Target, a nucleotidyl transferase of the AbiEii/AbiGii toxin family from Pseudomonadota: MFYLDLFSALARHKVAYALIGGLAVSLHGVERATMDIDISVALAPDNLAALVEASRELGLVPVLPVPLENLGDPGLLRRWHEERHMEAFALRAPGLAGVTIDVLPFPPVDFAAMNGRAIVFDIGGVPVRVAAIDDLIALKRAVARPIDLADIDHLTRIKEQGA

Starting binder, a nanobody (VHH): EVQLQASGGGLVQPGGSLRLSCAASGIIFSLYDMSWYRQAPGKQREVVATIDTEGTTGYQDSVEGRFTISRDMAKNTVYLQMNSLKPEDTAVYFCNARLYLLGIYSYWGQGTQVTVSS

Computed backbone of the complex, before any changes:
């Protein structure tokens, strides 16, 4: 239920994003459990402002004790990436334990290209923009935890079967 | 504040072995996933091996069976044992510490050169 509310809000606010990570892998047909939601977003100030408004509508708050509006500041996000080694700005829904939304502003795959290849899934009448299999593989190779390597194997098999 | 000090690189003949070490300071070591990456001249940095907080390991296909990642919680050190080295393994090797708490944070060590030459 919350996942559909999130993607519905992102669509209504016209946020340019691509779903990545474990949930994206699951939507491509890999059976595996995940609670976290990982998205990459366009860093244009108007897009980040739309993301902030969608987040406010859903009652999302940063995991760190900072104002939500900081997510809307691309210069601040870049400074945190460079100076604090931040890879994801994390949001949580109050009262929904264990679910976080990780916003990755600087993915190792160029966002504009990844977004252009993204697949739109209709899930319960809600459009969900999901990174293409090849982009998910590239993202997971950059991190390569055991779960990422397993995801690469599964995604590769799906791509080969669907070809 | 956070420091990852990689060492153990060098020149070795094909078929030889090296052991890389990366000592971590300024972190609570047990909370971090540790990884080794490498970068050859003119190529993108690529992951070689990973070890998570529970000790589960992962390897790039080209090194599996030849390389072993391990960690010593008492010494706050991650190791990469590299056996049966090939010229294709020639690269600068970097260690990385990655935290999935309160967001995602990633720290890089300075590299150590590994050269495998005939």

The site comprised a target loop and strand spanning His85 to Ala90, the nearby loop residues Val63 and Leu64, and a largely helical stretch from Arg141 to Leu149. All structures and all changes in binding were computed, not measured. Numbering runs sequentially along each chain, without an antibody scheme, and residues belong to the binder unless marked as the target's. Each round was compared with the parent sequence, the best design up to that point.

## Round 1: S35P and R98V

S35P in CDR1 and R98V in CDR3 were applied to the starting design, which had no reliable pose and thus no assignable contacts. The variant was predicted to associate less readily than the parent sequence. Its placement was also uncertain, leaving the decline unexplained.

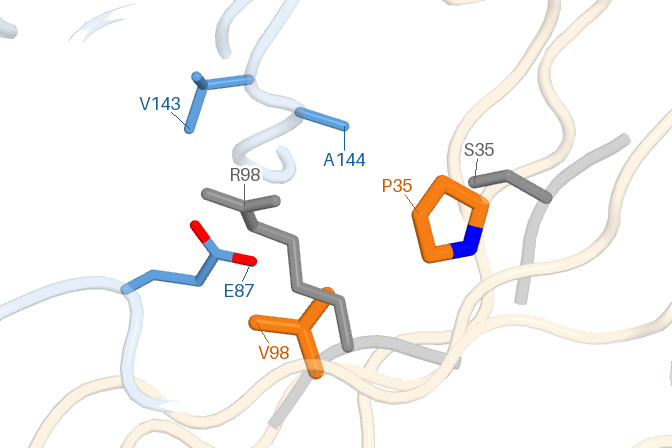
S35P and R98V (old side chains gray, new ones orange) with target Glu87, Val143 and Ala144 (blue). These views use one predicted model apiece and draw its polar contacts as dashes; the text goes by what most predictions agree on, which may be fewer bonds.

## Round 2: S106P and Y107W

S106P and Y107W altered neighboring CDR3 residues, neither with established contacts. The modelled association was weaker than for the parent sequence, and the pose remained unresolved. Proline lacks a backbone NH and might have hindered strand pairing, but the two effects could not be separated.

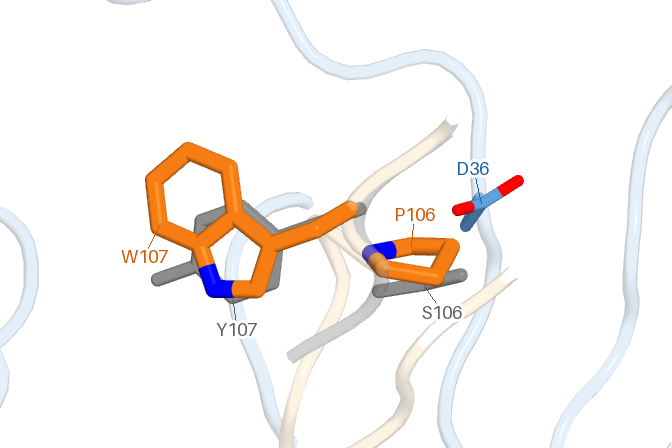
S106P and Y107W with target Asp36, the old binder superposed on the new pose.

## Round 3: T57L

T57L replaced a CDR2 threonine, also without known partners, with a larger hydrophobic residue. This was a predicted downgrade. No dependable pose emerged to suggest why.

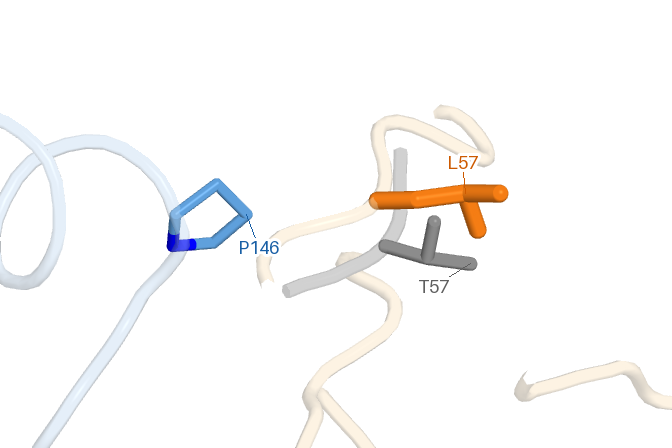
T57L with target Pro146.

## Round 4: Y105F and Y107W

Y105F and Y107W exchanged two CDR3 tyrosines, still without assigned contacts, for other aromatics. The pair was predicted to make a better binder and was carried forward. A credible pose now appeared: Phe105 rested against target His85 and Met86, while Trp107 both packed against and hydrogen-bonded to target His85. The less polar rings probably suited this surface, although neither mutation was tested alone.

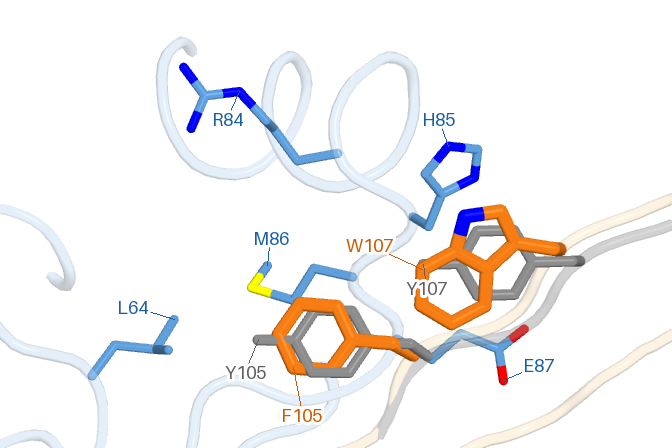
Y105F and Y107W with target Arg84, His85, Met86 and Glu87.

## Round 5: D52T

D52T changed a CDR2 aspartate that only grazed target Pro146. Predicted binding improved, and the mutation was retained. Thr52 packed against target Arg145, suggesting that a neutral, branched side chain fitted better than a carboxylate. Thr50 left target Ala144 and moved its hydrogen bond to the backbone of target Val143, while Thr56 lost contact with target Pro146.

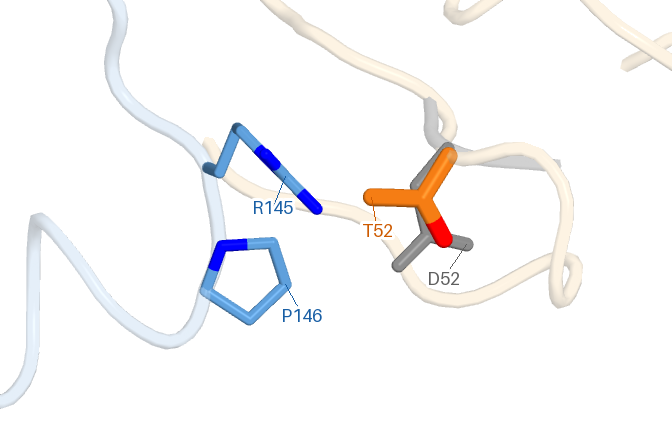
D52T with target Arg145 and Pro146.

## Round 6: F105R

F105R put a charged side chain in place of the ring lying against target His85 and Met86. The modelled grip loosened sharply, and the pose became unreliable. Arginine was probably a poor substitute for nonpolar packing, particularly near target Arg84.

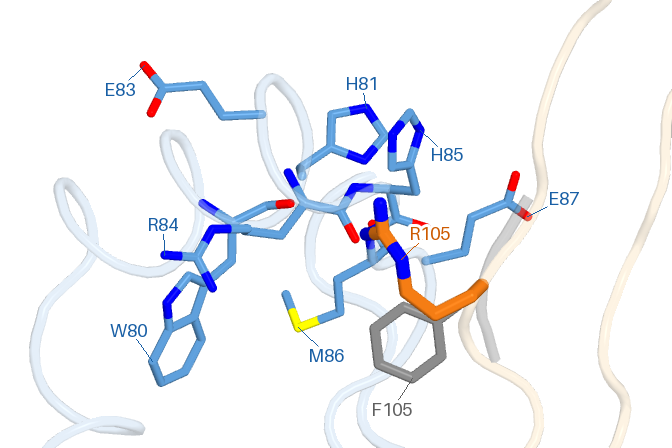
F105R with target Arg84, His85 and Met86, the variant superposed on the earlier pose.

## Round 7: Y100G

Y100G removed the CDR3 side chain that packed against target Arg145. The variant was predicted to associate far less readily than the parent sequence. It could not be placed with confidence, consistent with the ring serving as a platform for the arginine.

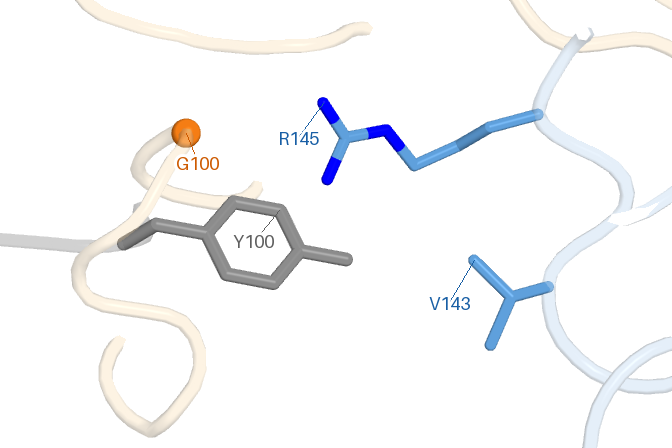
Y100G with target Val143 and Arg145, the variant superposed on the earlier pose.

## Round 8: T52S

T52S removed a methyl group from the threonine contacting target Arg145. The computed association was weaker. Ser52 made no persistent contact, and both Val47 and Thr50 lost their interactions with target Val143, although Thr56 regained target Pro146. The methyl group apparently helped seat CDR2.

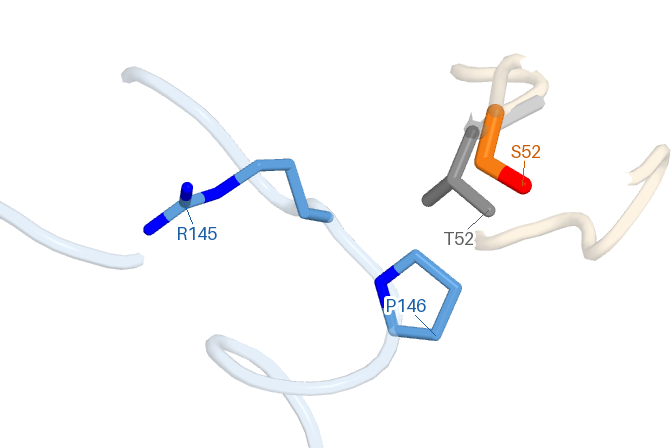
T52S with target Arg145 and Pro146.

## Round 9: I104M

I104M altered a CDR3 residue that packed against target Glu87 and Ala88 and paired with them through backbone hydrogen bonds. The mutation was a predicted downgrade. Met104 kept these interactions and also reached target Leu104, so the contacts did not explain the result. The preference of β-branched isoleucine for a strand conformation may have mattered.

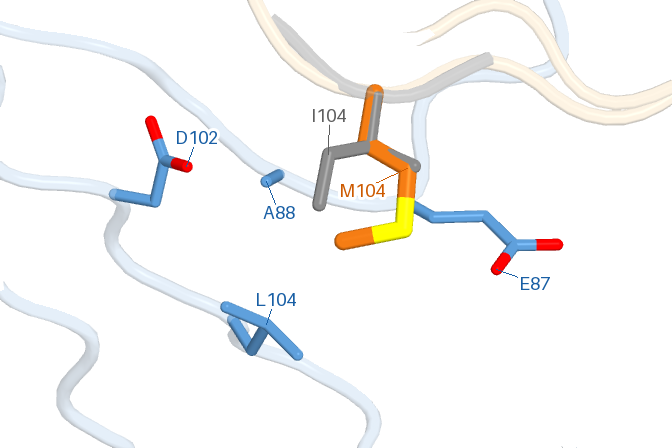
I104M with target Glu87, Ala88, Asp102 and Leu104.

## Round 10: Y100E

Y100E substituted an acidic side chain for the ring against target Arg145. It was predicted to yield a far poorer binder, with no trustworthy pose. A potential salt bridge apparently could not replace the broad aromatic face, in line with the glycine result.

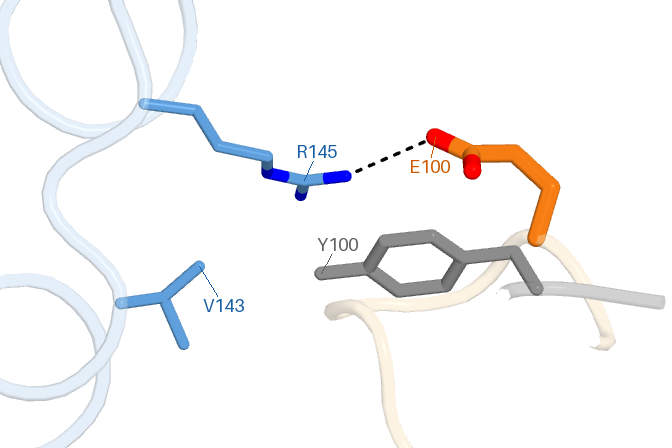
Y100E with target Val143 and Arg145.

## Round 11: G58S

G58S added a small polar side chain in CDR2, where glycine only brushed target Ala144, Pro146 and Leu149. Predicted binding improved, and the variant became the parent sequence. Ser58 hydrogen-bonded to the backbone of target Ala144 and, together with Thr52, packed against target Pro146. These gains presumably outweighed the loss of Val47 packing with target Ala142 and of the hydrogen bond from Thr50 to target Val143.

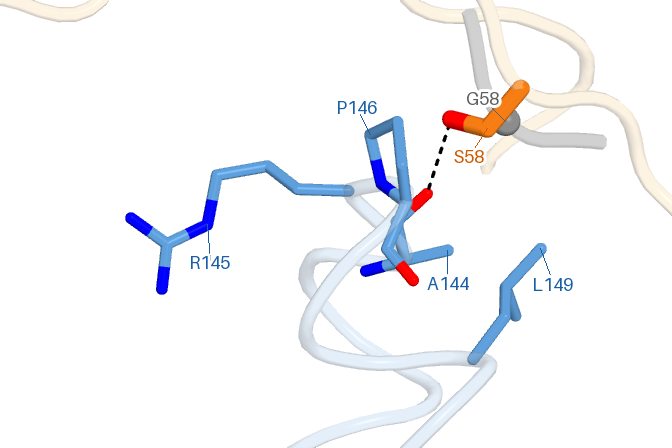
G58S with target Ala144, Arg145, Pro146 and Leu149.

## Round 12: L102H

L102H replaced the CDR3 leucine that lay against target Val63. The modelled grip loosened greatly, and no secure pose remained. A polar imidazole was probably ill suited to the aliphatic patch formed by target Val63 and Leu64.

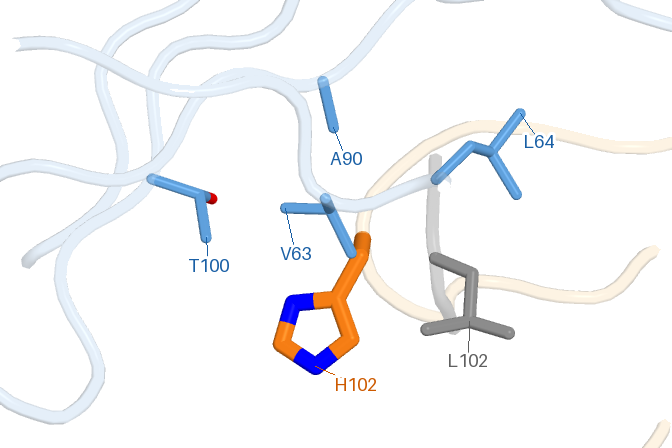
L102H with target Val63, Leu64 and Ala90, the variant superposed on the earlier pose.

## Round 13: L102Y and F105M

L102Y and F105M changed the residues covering target Val63 and target His85 and Met86, respectively. The variant was predicted to associate far less readily, and its placement was uncertain. Either mutation could have been responsible, since one put a bulky, hydroxyl-bearing ring at an aliphatic contact and the other removed an aromatic face.

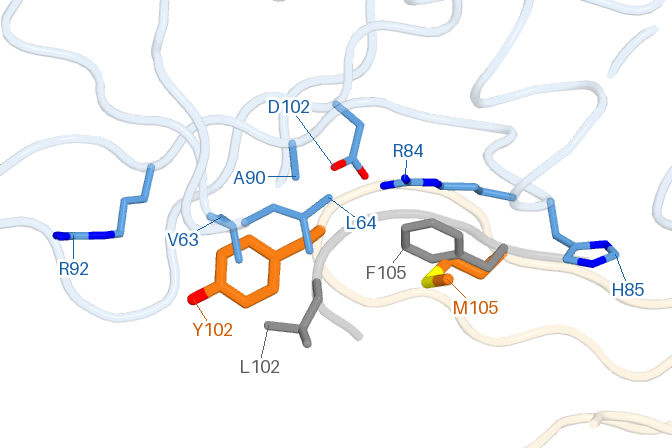
L102Y and F105M with target Val63, Leu64 and His85, the variant superposed on the earlier pose.

## Round 14: T56K

T56K introduced lysine at a CDR2 position that packed against target Pro146. The computed association was stronger, and the mutation was kept. Lys56 itself made only marginal contact with that proline, whereas Thr50 gained packing against target Arg145. The benefit may therefore have been indirect, through a small shift in CDR2.

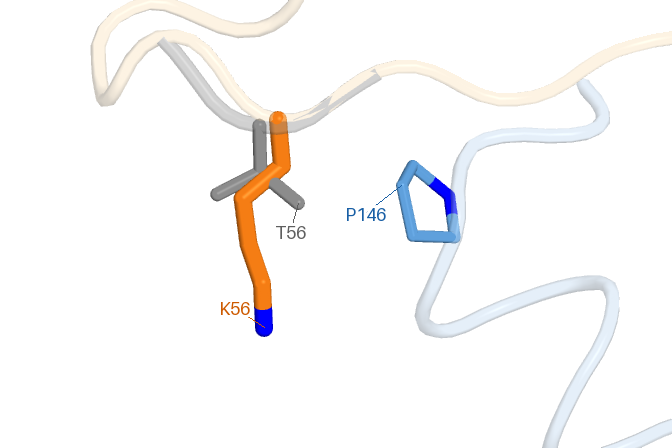
T56K with target Pro146.

## Round 15: Y100K

Y100K replaced the tyrosine that by now both packed against and hydrogen-bonded to target Arg145. This was a large predicted downgrade, leaving no well-defined pose. Charge repulsion may have contributed, but the similar results with glycine and glutamate pointed to loss of the phenolic side chain as the common cause.

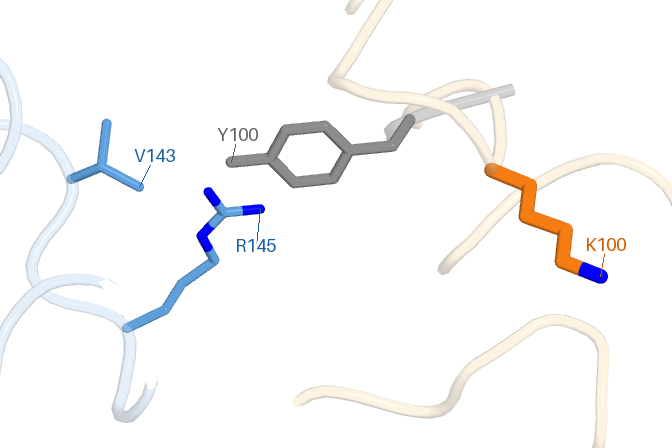
Y100K with target Val143 and Arg145.

## Round 16: T50V

T50V exchanged a hydroxyl for a methyl group in the CDR2 residue lying against target Arg145. It was predicted to make a better binder and was carried forward. Val50 preserved the contact without adding any. Because Thr50 no longer hydrogen-bonded to the target, valine may have offered the same shape without the cost of burying a polar group.

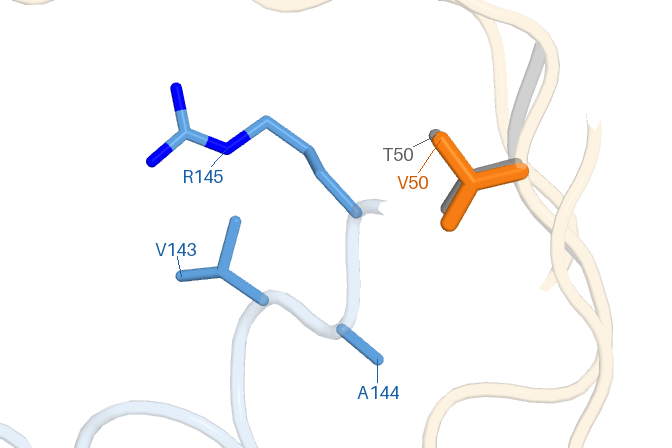
T50V with target Val143, Ala144 and Arg145.

## Round 17: D33Y

D33Y placed a large aromatic residue in CDR1, where aspartate made only slight contact with target Arg145. Predicted binding deteriorated severely, and the pose became uncertain. So slight a contact did not account for this, though crowding or the loss of a negative charge near the arginine might have.

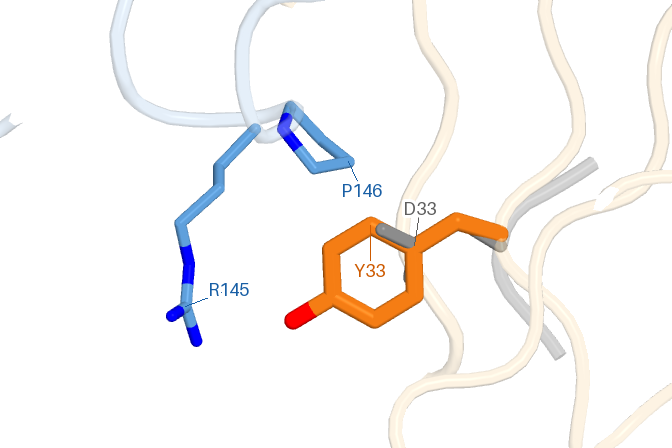
D33Y with target Arg145 and Pro146.

## Round 18: S58L and G103K

S58L and G103K enlarged two small residues. Ser58 had hydrogen-bonded to the backbone of target Ala144 and packed against target Pro146, while Gly103 in CDR3 had skimmed target Ala88 and Ala90. The modelled grip loosened drastically, with no reliable pose. The lost hydroxyl or crowding at either position could have been the cause.

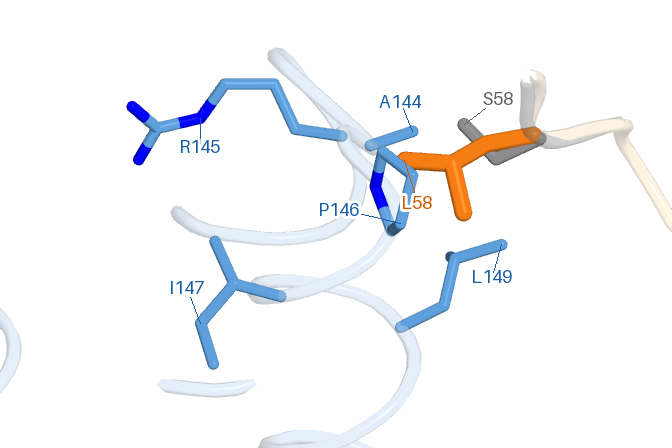
S58L and G103K with target Ala144, Arg145, Pro146 and Leu149, the variant superposed on the earlier pose.

## The resulting design

The best design came from round 16 and carried T50V, D52T, T56K, G58S, Y105F and Y107W. It had a confidently modelled interface and was predicted to bind far better than the starting design.

Final sequence: EVQLQASGGGLVQPGGSLRLSCAASGIIFSLYDMSWYRQAPGKQREVVAVITTEGKTSYQDSVEGRFTISRDMAKNTVYLQMNSLKPEDTAVYFCNARLYLLGIFSWWGQGTQVTVSS

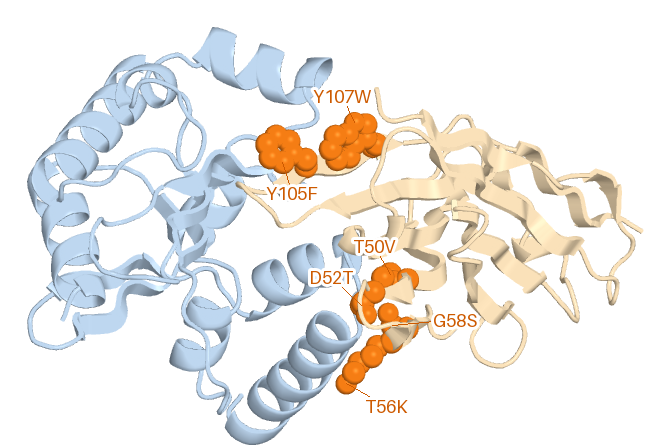
The whole final complex, with the target pale blue, the binder pale orange and side chains that differ from the start as orange spheres.

## What the target asked of a binder

The predictions favored a CDR3 that paired backbone to backbone with the target, through Ile104 at target Glu87 and Ala88 and through Ser106 at target His85. Flanking this pairing, they favored aliphatic Leu102 against target Val63 and Leu64, and aromatic Phe105 and Trp107 around target His85.

At the second patch, they favored tyrosine at position 100 against target Arg145, small branched residues at 50 and 52, and serine at 58 to reach the backbone of target Ala144. Lysine was preferred to threonine at 56 despite little direct contact. Framework residues Tyr37 and Val47, along with Arg98 in CDR3, completed the interface at target Ala142, Ala144 and Val143, respectively.

The predictions most strongly disfavored replacing Tyr100 with glycine or a charged residue, putting histidine at 102 or arginine at 105, and placing tyrosine at 33. Serine at 52 and methionine at 104 carried smaller penalties. Prolines at 35 and 106 and larger residues at 58 and 103 also warranted caution, although each was tested only alongside another mutation.